Scientist: The target is ribonuclease H from Micrococcales: MTAAPGNPPAPHGLHHVELWVPVHERTLGPWGWLLGRLGYACTSTWADGSRWDLGDTYLVLESGPDVQPVPHDRVRPGVNHLAFWAGAPGDVDTLMRDAVGRGWQPLFADRYPHAGGPDHYAGYLEDGDGFEVELVAAPEVVTPRPAA

The starting antibody Fv, numbered sequentially along each chain, is: VH: EVQLQESGPSLVKPSQTLSLTCSVTGDSITNDDRSWIRKFPGNKLEYMGYINVSGNTNYHPSLKSRISITRDTSKNQYYLQLNSVTTEDTATYYCASRPGLVWGAGTTVTVSS VL: DIVLTQSPATLSVTPGDSVSLSCRASQSVSSFFHWYQQKSHESPRLLIKYATDRASGIPSRFSGSGSGTDFTLSINSVETEDFGMYFCQQLASRTQTFGGGTKLEIK

Predicted structure:
């Protein structure tokens, strides 16, 4: 797709997110597994970071000299968690089960899969450093049944 | 095929440190969370804790002051240390994946004078 | 801690009987819940994972049902190799816990 001269591309969501983590090597295992399962590709790595692309958006995981040596605290003002599209409800269920043992801990298991509301099918996970992710099911397209 | 095998002493004196090794074959120990579980006389099971794929640990609160779980990725082994043991720590000790999908054969440890 | 209460503590049956074992959680664990069998001098054997999914190699006479707080392990037509201990586990919290067990014994 080529934009005409003088017309900028239409905006369509986030360009990227940078996630600053305490130790990139420690984060890479759990997050690499999850992002790979969600369809992200690792397109670049460097000493203290990596870049993960899906379509027109990417995520950077990094630690480095500017990251302050304090524990992550997702309940302070800022970003509480990231949410990802994760397929159909069955795909969310499979990811939530597979994540146990891959460095992820289920959150809100007492309300799974509707912790975000009765019409919201999602699972919530926390990594070993306290970063939270949400896996959100896409709405299912219902095809009308033919008349008998 | 993933296999886990416990090794260590079968007898430990009270007040000493119990040290056990879990050797893993068929998978890297960093590909799954790795746990220790014990079964007391009388068939009670206790989940002691785990080391996750990132190397962070989580311990049962009743053991937190005396338990340590560590790993050596170059040997594909992980370890249990339990300090200041008493006769109440007599049990069969298992290593297992955290979801409980794979278990070792178990090793019986008696704490006695 | 999430407390898992298994009942009955002992279940005496004749081979060929069908039985149900109960496990109740003190709070919802959704489907983050497993069933194990343990015979004397053996490791625990995973029977049912995630409340309903039969583990590889487990005979079809074993089935699991339930979600949330109330879980059932059913054994259709008990065989002689089925006698032993059965216990449940929750993995919804970081502090995983086991039930106290049900002994399945020959009548």
């Amino acid at each position: 797709m080529t934009a005409a001269p003088g017309n900028p591309p239409a905006p369509h969501g986030l360009h990227h997110v940078e996630l600053w983590v305490p130790v990139h090597e420690r984060t890479l295992g759990p997050w690499g597994w999850l992002l790979g399962r969600l369809g992200y590709a690792c397109t670049s790595t460097w000493a203290d970071g990596s870049r993960w692309d899906l379509g027109d958006t990417y995520l950077v995981l990094e630690s480095g000299p500017d990251v302050q040596p304090v524990p992550h605290d997702r309940v302070r003002p800022g970003v509480n968690h990231l949410a990802f599209w994760a397929g159909a409800p069955g795909d969310v269920d499979t990811l939530m089960r597979d994540a146990v043992g891959r460095g992820w801990q289920p959150l809100f298991a007492d309300r799974y899969p509707h912790a975000g509301g009765p019409d919201h099918y999602a699972g919530y996970l926390e990594d070993g450093d306290g970063f939270e992710v949400e896996l959100v099911a896409a709405p299912e397209v219902v095809t009308p049944r033919p008349a008998a | 095929e993933v296999q886990l095998q416990e090794s260590g002493p079968s007898l430990v004196k009270p007040s000493q440190t119990l040290s056990l090794t879990c050797s893993v074959t068929g998978d890297s120990i960093t590909n799954d969370d790795r746990s220790w579980i014990r079964k007391f006389p009388g068939n009670k099971l206790e989940y002691m804790g785990y080391i996750n794929v990132s190397g962070n640990t989580n311990y049962h609160p009743s053991l937190k002051s005396r338990i340590s779980i560590t790993r050596d990725t170059s040997k594909n082994q992980y370890y249990l240390q339990l300090n200041s043991v008493t006769t109440e720590d007599t049990a069969t000790y298992y290593c297992a994946s955290r979801p409980g999908l794979v278990w070792g054969a178990g090793t019986t440890v008696t704490v006695s004078s | 801690d999430i407390v898992l209460t298994q009942s009955p503590a002992t279940l005496s049956v004749t081979p060929g009987d069908s039985v149900s074992l109960s496990c109740r959680a003190s709070q919802s664990v959704s489907s983050f819940f497993h069933w194990y069998q343990q015979k004397s001098h053996e490791s625990p054997r995973l029977l049912i994972k995630y409340a309903t999914d039969r583990a590889s190699g487990i005979p079809s006479r074993f089935s699991g049902s339930g979600s949330g707080t109330d879980f059932t392990l059913s054994i259709n037509s008990v065989e002689t190799e089925d006698f032993g201990m059965y216990f449940c586990q929750q993995l919804a919290s970081r502090t995983q816990t086991f039930g106290g067990g049900t002994k399945l014994e020959i009548k």

Colleague: All structures and binding outcomes here come from computational prediction rather than measurement.

Scientist: Do heavy p.Asn31Lys and p.Asp33Thr, with light p.Ser30Gln, help or hurt?

Colleague: They hurt badly in the prediction. In CDR-H1, Asn31 makes a backbone hydrogen bond with target Arg102, and Asp33 bonds to the backbone of target Gly101 and Gly103. Light Ser30, in CDR-L1, rests against target Tyr112. The variant has no reliable pose, so the cause is unclear. The starting design remains the baseline.

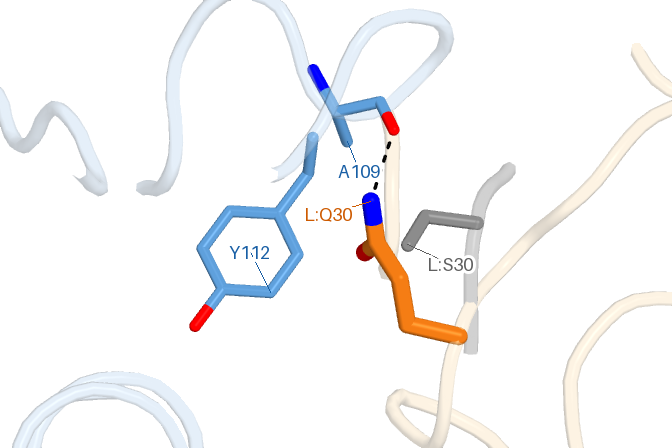
Light p.Ser30Gln near target Ala109 and Tyr112, with the old side chain gray, the new one orange and target residues blue. Each close-up shows one of several predicted models, with close polar atoms joined by dashes; only those that persist from model to model count as bonds in the text.

Scientist: Are heavy p.Asp32Tyr and light p.Leu91Phe and p.Ser93Thr likely to harm binding?

Colleague: No, they are predicted to be beneficial, and all three enter the baseline. Heavy Asp32 only grazes target Gly101, whereas tyrosine packs against and hydrogen-bonds to target Arg102. Aromatic rings suit arginine's flat charged group, which may contribute. In CDR-L3, Phe91 keeps leucine's contact with target Val100, and position 93 stays peripheral. Heavy Asn56 also gains a bond to target Arg26.

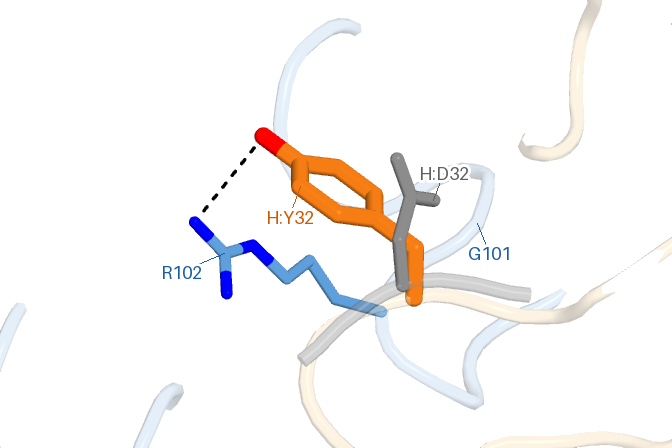
Heavy p.Asp32Tyr beside target Gly101 and Arg102.

Scientist: Should light p.Ser31Tyr and p.Phe91Arg strengthen or weaken binding?

Colleague: They are predicted to weaken it greatly, so neither is kept. Ser31 only brushes target Arg97, while Phe91 lies against target Val100. No dependable pose emerges. A charge beside that hydrophobic valine could be costly, but so could the tyrosine's bulk.

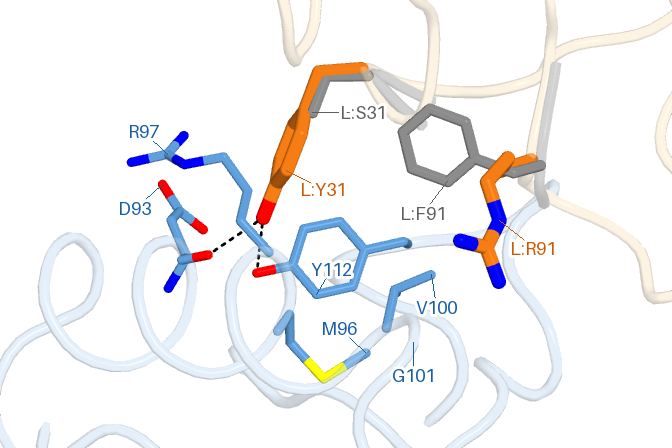
Light p.Ser31Tyr and p.Phe91Arg, with target residues including Arg97 and Val100.

Scientist: Would heavy p.Tyr32Trp with light p.Phe32Tyr be a gain or a loss?

Colleague: Neither, as modelled, and the baseline stands. Tryptophan loses the hydrogen bond to target Arg102 but packs against it and Gly101, so a ring may be enough there. Light Phe32 covers target Met96, Val100, Pro106 and Ala109, and tyrosine holds all of that nonpolar patch except Met96.

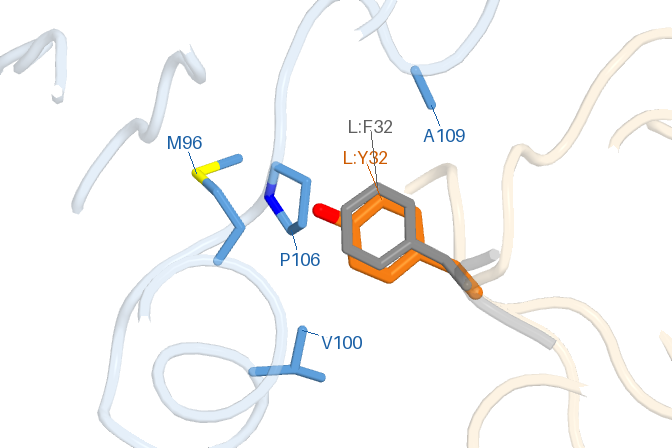
Light p.Phe32Tyr against target Met96, Val100, Pro106 and Ala109.

Scientist: After heavy p.Ser54Gly and light p.Thr93Ser, how well does the antibody bind?

Colleague: Probably about as well as before, by the prediction, so neither is adopted. Ser54, in CDR-H2, packs against and hydrogen-bonds to target Arg26. Glycine gives that up, but heavy Asn56 now packs against the arginine, perhaps compensating. Light position 93 only skims target Gln105 either way.

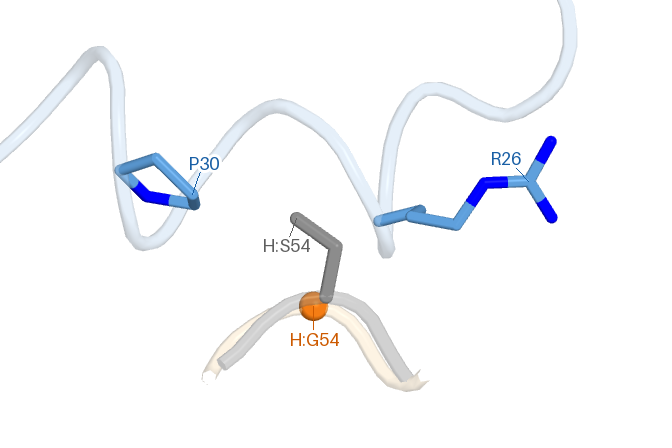
Heavy p.Ser54Gly near target Arg26 and Pro30.

Scientist: Is binding worse or better with heavy p.Tyr32Asn, p.Asp33Ser and p.Val53Ile?

Colleague: Much worse, computationally, and the baseline is unchanged. Asn32 contacts target Gly101 in place of Arg102. Ser33 retains the backbone bond with target Gly101 but loses aspartate's bond to Gly103. Ile53 still meets target Gly29, Pro30 and Arg102, but no longer Gly103. Together they appear to loosen the grip on this glycine-rich target loop.

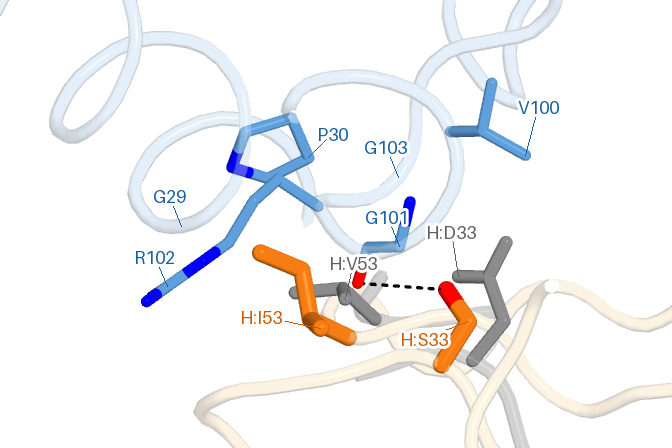
Heavy p.Val53Ile and p.Asp33Ser around target Gly29, Pro30 and Val100 through Gly103.

Scientist: Do light p.Val29Ile and p.Arg94Lys help or hurt?

Colleague: Neither, in the prediction, so we leave them out. Position 29 hardly reaches target Ala109 with either side chain. In CDR-L3, lysine reproduces arginine's packing against target Gln105 and its salt bridge with Glu126, suggesting that either long, positive side chain serves.

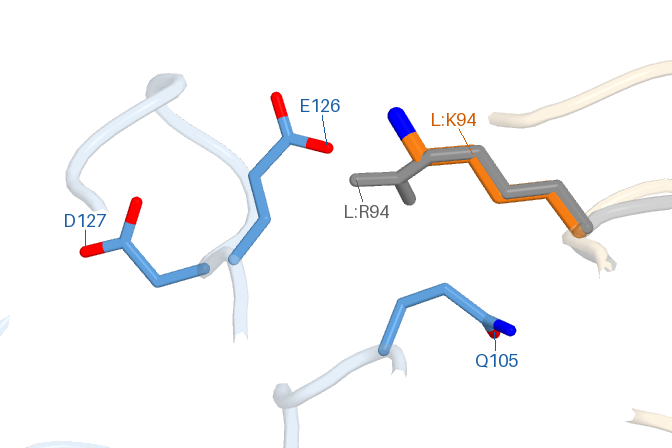
Light p.Arg94Lys near target Gln105, Glu126 and Asp127.

Scientist: Are heavy p.Asp33Asn and light p.Arg94Leu likely to be harmful?

Colleague: Yes, they are predicted to be very harmful, and both are dropped. No credible pose remains to inspect. Leucine cannot form the salt bridge with target Glu126, and asparagine removes the charge from a residue that bonds to the backbone of target Gly103. Either could be responsible.

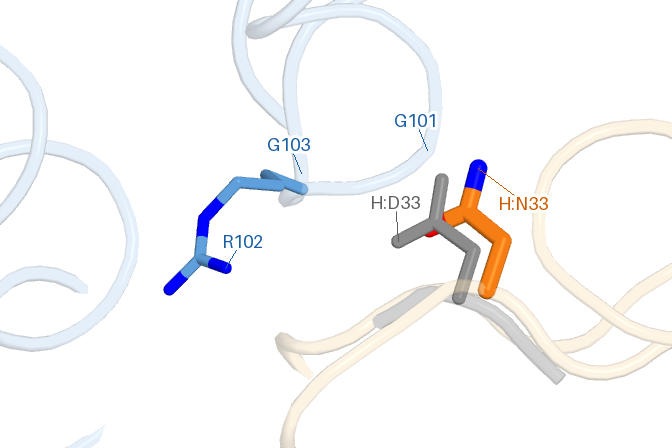
Heavy p.Asp33Asn beside target Gly101, Arg102 and Gly103.

Scientist: Would heavy p.Tyr32Ser, with light p.Phe32Ile and p.Tyr50Gly, strengthen or weaken binding?

Colleague: They are predicted to weaken it, so the baseline holds. Heavy Ser32 loses target Arg102, and light Ile32 keeps only target Pro106 from phenylalanine's patch. In CDR-L2, glycine forfeits Tyr50's packing and hydrogen bond with target Arg97. Light His34 and Phe91 now meet that arginine, but positive light Lys49 also comes close. Losing three rings probably removes too much contact surface.

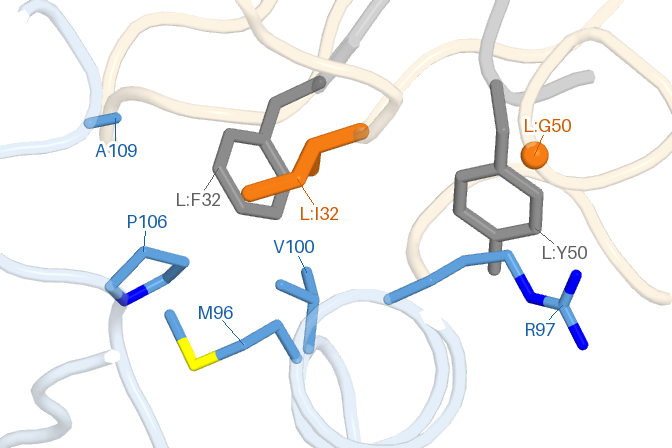
Light p.Phe32Ile and p.Tyr50Gly, with target Met96, Arg97, Val100, Pro106 and Ala109.

Scientist: Would heavy p.Asn52Asp with p.Ser54Gly be a gain or a loss?

Colleague: A predicted gain, and both join the baseline. Asp52, in CDR-H2, lies at the fringe of target Gly103 and Gly128, making little more contact than asparagine. Gly54 again surrenders serine's bonds to target Arg26. Elsewhere, heavy Asn56 packs against target Gly128, and light Arg94 bonds to the backbone of target Asp127. Glycine appeared in a neutral step earlier, which points toward Asp52 or the pairing, but their own contacts don't explain the gain.

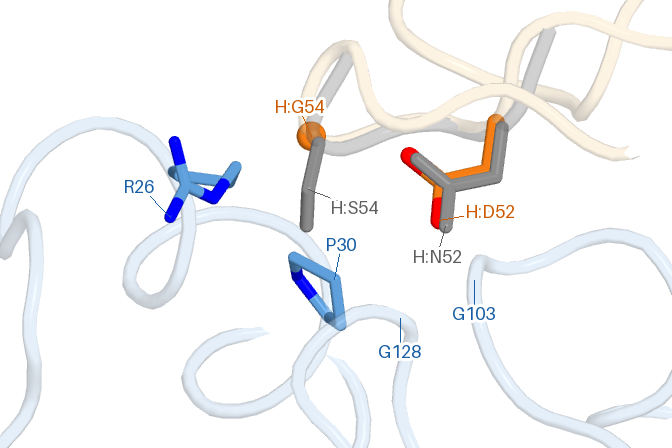
Heavy p.Ser54Gly and p.Asn52Asp near target Arg26, Pro30, Gly103 and Gly128.

Scientist: How well does it bind after heavy p.Asn56Asp and p.Pro99Leu, with light p.Val29Phe?

Colleague: Far less well, the prediction says, and none is retained. Asn56 hydrogen-bonds to target Arg26, Asp129 and the backbone of Gly128. Aspartate gains a salt bridge with Arg26 but faces the like charge of Asp129, so an amide that both donates and accepts bonds may fit better. In CDR-H3, Leu99 still touches target Val100, while neighbouring Arg98 loses its bond to target Trp104. Light Phe29 newly reaches target Ala109.

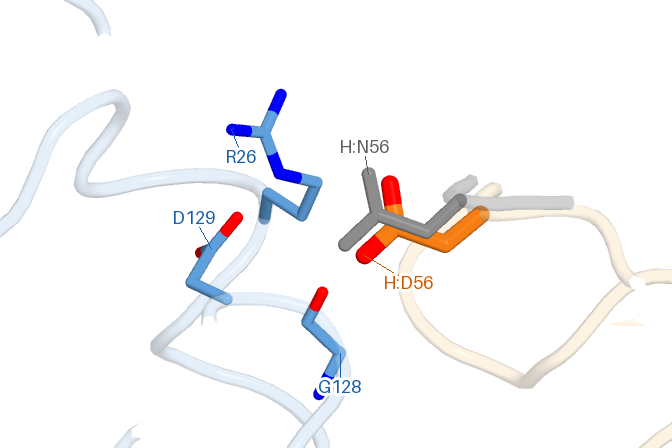
Heavy p.Asn56Asp among target Arg26, Gly128 and Asp129.

Scientist: Is binding worse or better with heavy p.Asp33Gln and p.Asp52Gln, plus light p.Ser30Ile?

Colleague: It is predicted to be far worse, so the baseline stays. Gln33 holds target Gly101 but loses Gly103. Gln52 reaches the backbone of target Val100 and Gly103, and light Ile30 adds target Ala109 to its Tyr112 contact. However, heavy Asn56 loses its bonds to target Arg26 and Asp129, and heavy Arg98 its bond to Trp104. The longer side chains may displace better interactions than they create.

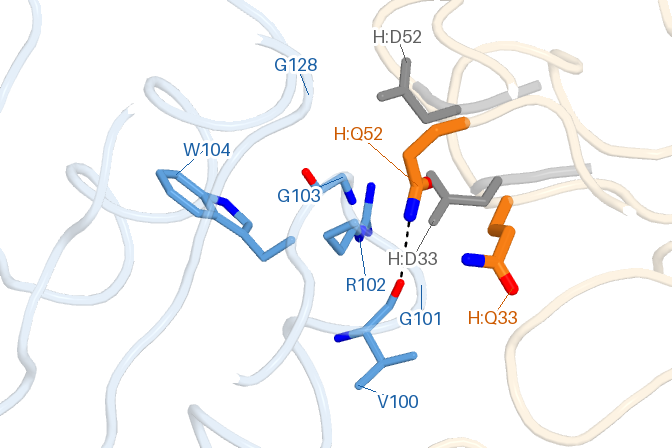
Heavy p.Asp33Gln and p.Asp52Gln, with target Val100 through Trp104 and Gly128.

Scientist: Do heavy p.Tyr32Asn and light p.Asp53His help or hurt?

Colleague: They hurt in the model and are set aside. Asn32 bonds to the backbone of target Gly101 but abandons Arg102. In CDR-L2, histidine loses Asp53's salt bridge with target Arg97. Two target arginines each lose a partner, and both losses may count.

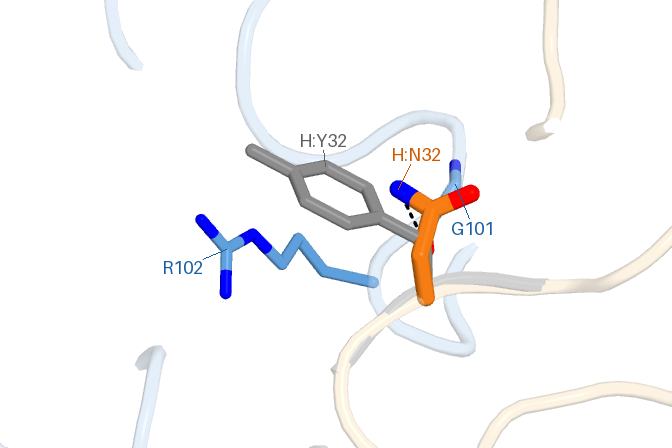
Heavy p.Tyr32Asn beside target Gly101 and Arg102.

Scientist: Are heavy p.Leu101Tyr and light p.Ser30Ala and p.Ala55Asp likely to be harmful?

Colleague: No, they are predicted to be neutral, leaving the baseline in place. Heavy Tyr101 only just reaches target Arg97 and Val100, and light position 55 stays off the interface. Light Ala30 packs against target Tyr112 as serine does. Heavy Arg98 loses its bond to target Trp104, so that loss alone seems tolerable.

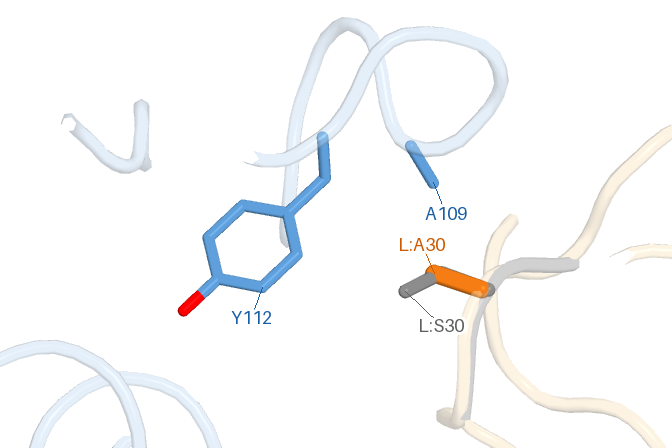
Light p.Ser30Ala near target Ala109 and Tyr112.

Scientist: Should heavy p.Tyr32Arg and p.Pro99Ser, with light p.Thr93Pro, strengthen or weaken binding?

Colleague: They are predicted to weaken it and aren't carried forward. Arg32 still packs against target Arg102, but replaces a hydrogen bond with neighbouring positive charges. Ser99 loses proline's nonpolar contact with target Val100. Light Pro93 remains marginal, so the heavy changes seem the likelier causes.

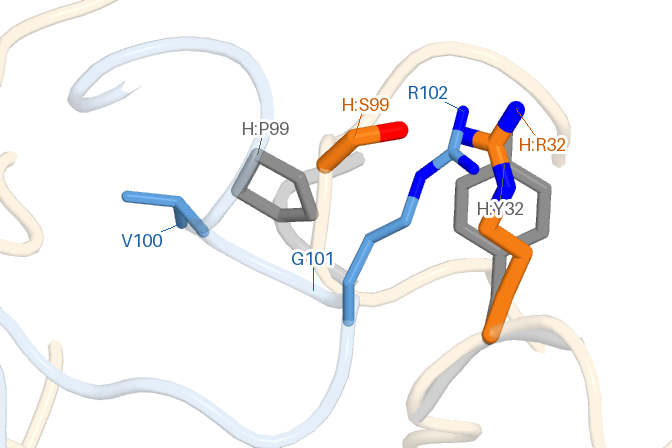
Heavy p.Tyr32Arg and p.Pro99Ser near target Val100, Gly101 and Arg102.

Scientist: Would light p.Ser30Ala, p.Ala55Glu and p.Thr95Gln be a gain or a loss?

Colleague: Neither one, as computed, so we keep the baseline. Ala30 again preserves the contact with target Tyr112, suggesting serine's hydroxyl is dispensable. Positions 55 and 95 make no lasting target contact before or after.

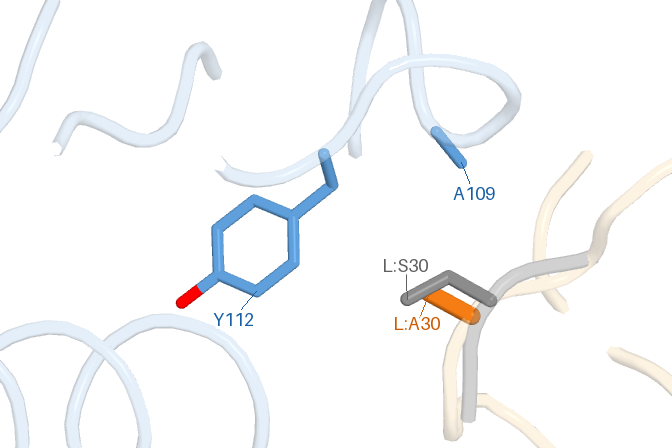
Light p.Ser30Ala with target Ala109 and Tyr112.

Scientist: Which design comes out best overall?

Colleague: The one carrying heavy p.Asp32Tyr, p.Asn52Asp and p.Ser54Gly with light p.Leu91Phe and p.Ser93Thr. It has a confidently modelled interface and is predicted to bind far better than the start: VH: EVQLQESGPSLVKPSQTLSLTCSVTGDSITNYDRSWIRKFPGNKLEYMGYIDVGGNTNYHPSLKSRISITRDTSKNQYYLQLNSVTTEDTATYYCASRPGLVWGAGTTVTVSS VL: DIVLTQSPATLSVTPGDSVSLSCRASQSVSSFFHWYQQKSHESPRLLIKYATDRASGIPSRFSGSGSGTDFTLSINSVETEDFGMYFCQQFATRTQTFGGGTKLEIK

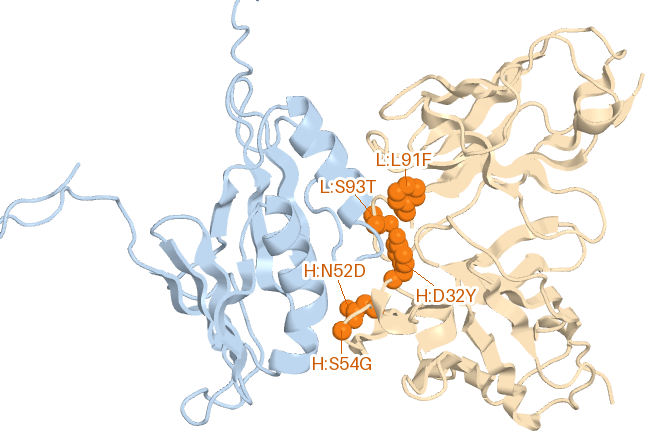
The final complex, with the target pale blue, the binder pale orange and side chains that differ from the start as orange spheres.

Scientist: What does this target want from a binder?

Colleague: The predictions favor a close grip on the target loop from Val100 to Pro106. On the heavy chain, that means an aromatic residue at 32 against target Arg102, Asp33 bonding to the loop's backbone, nonpolar Val53 and Pro99, and Arg98 reaching target Gln105. Beside them, they favor Asp52 paired with Gly54, and an amide at 56 between target Arg26 and Asp129.

On the light chain, they favor rings at 32 and 91 around target Val100, Tyr50 and acidic Asp53 at target Arg97, and a positive residue at 94 for target Glu126. Serine or alanine suits 30, while 55 and 95 appear permissive.

They argue against removing those rings, placing like charges beside target Arg102 or Asp129, and replacing heavy Asp33, since every variant without it fares far worse. Because the changes always come in groups, each single-position preference remains an inference.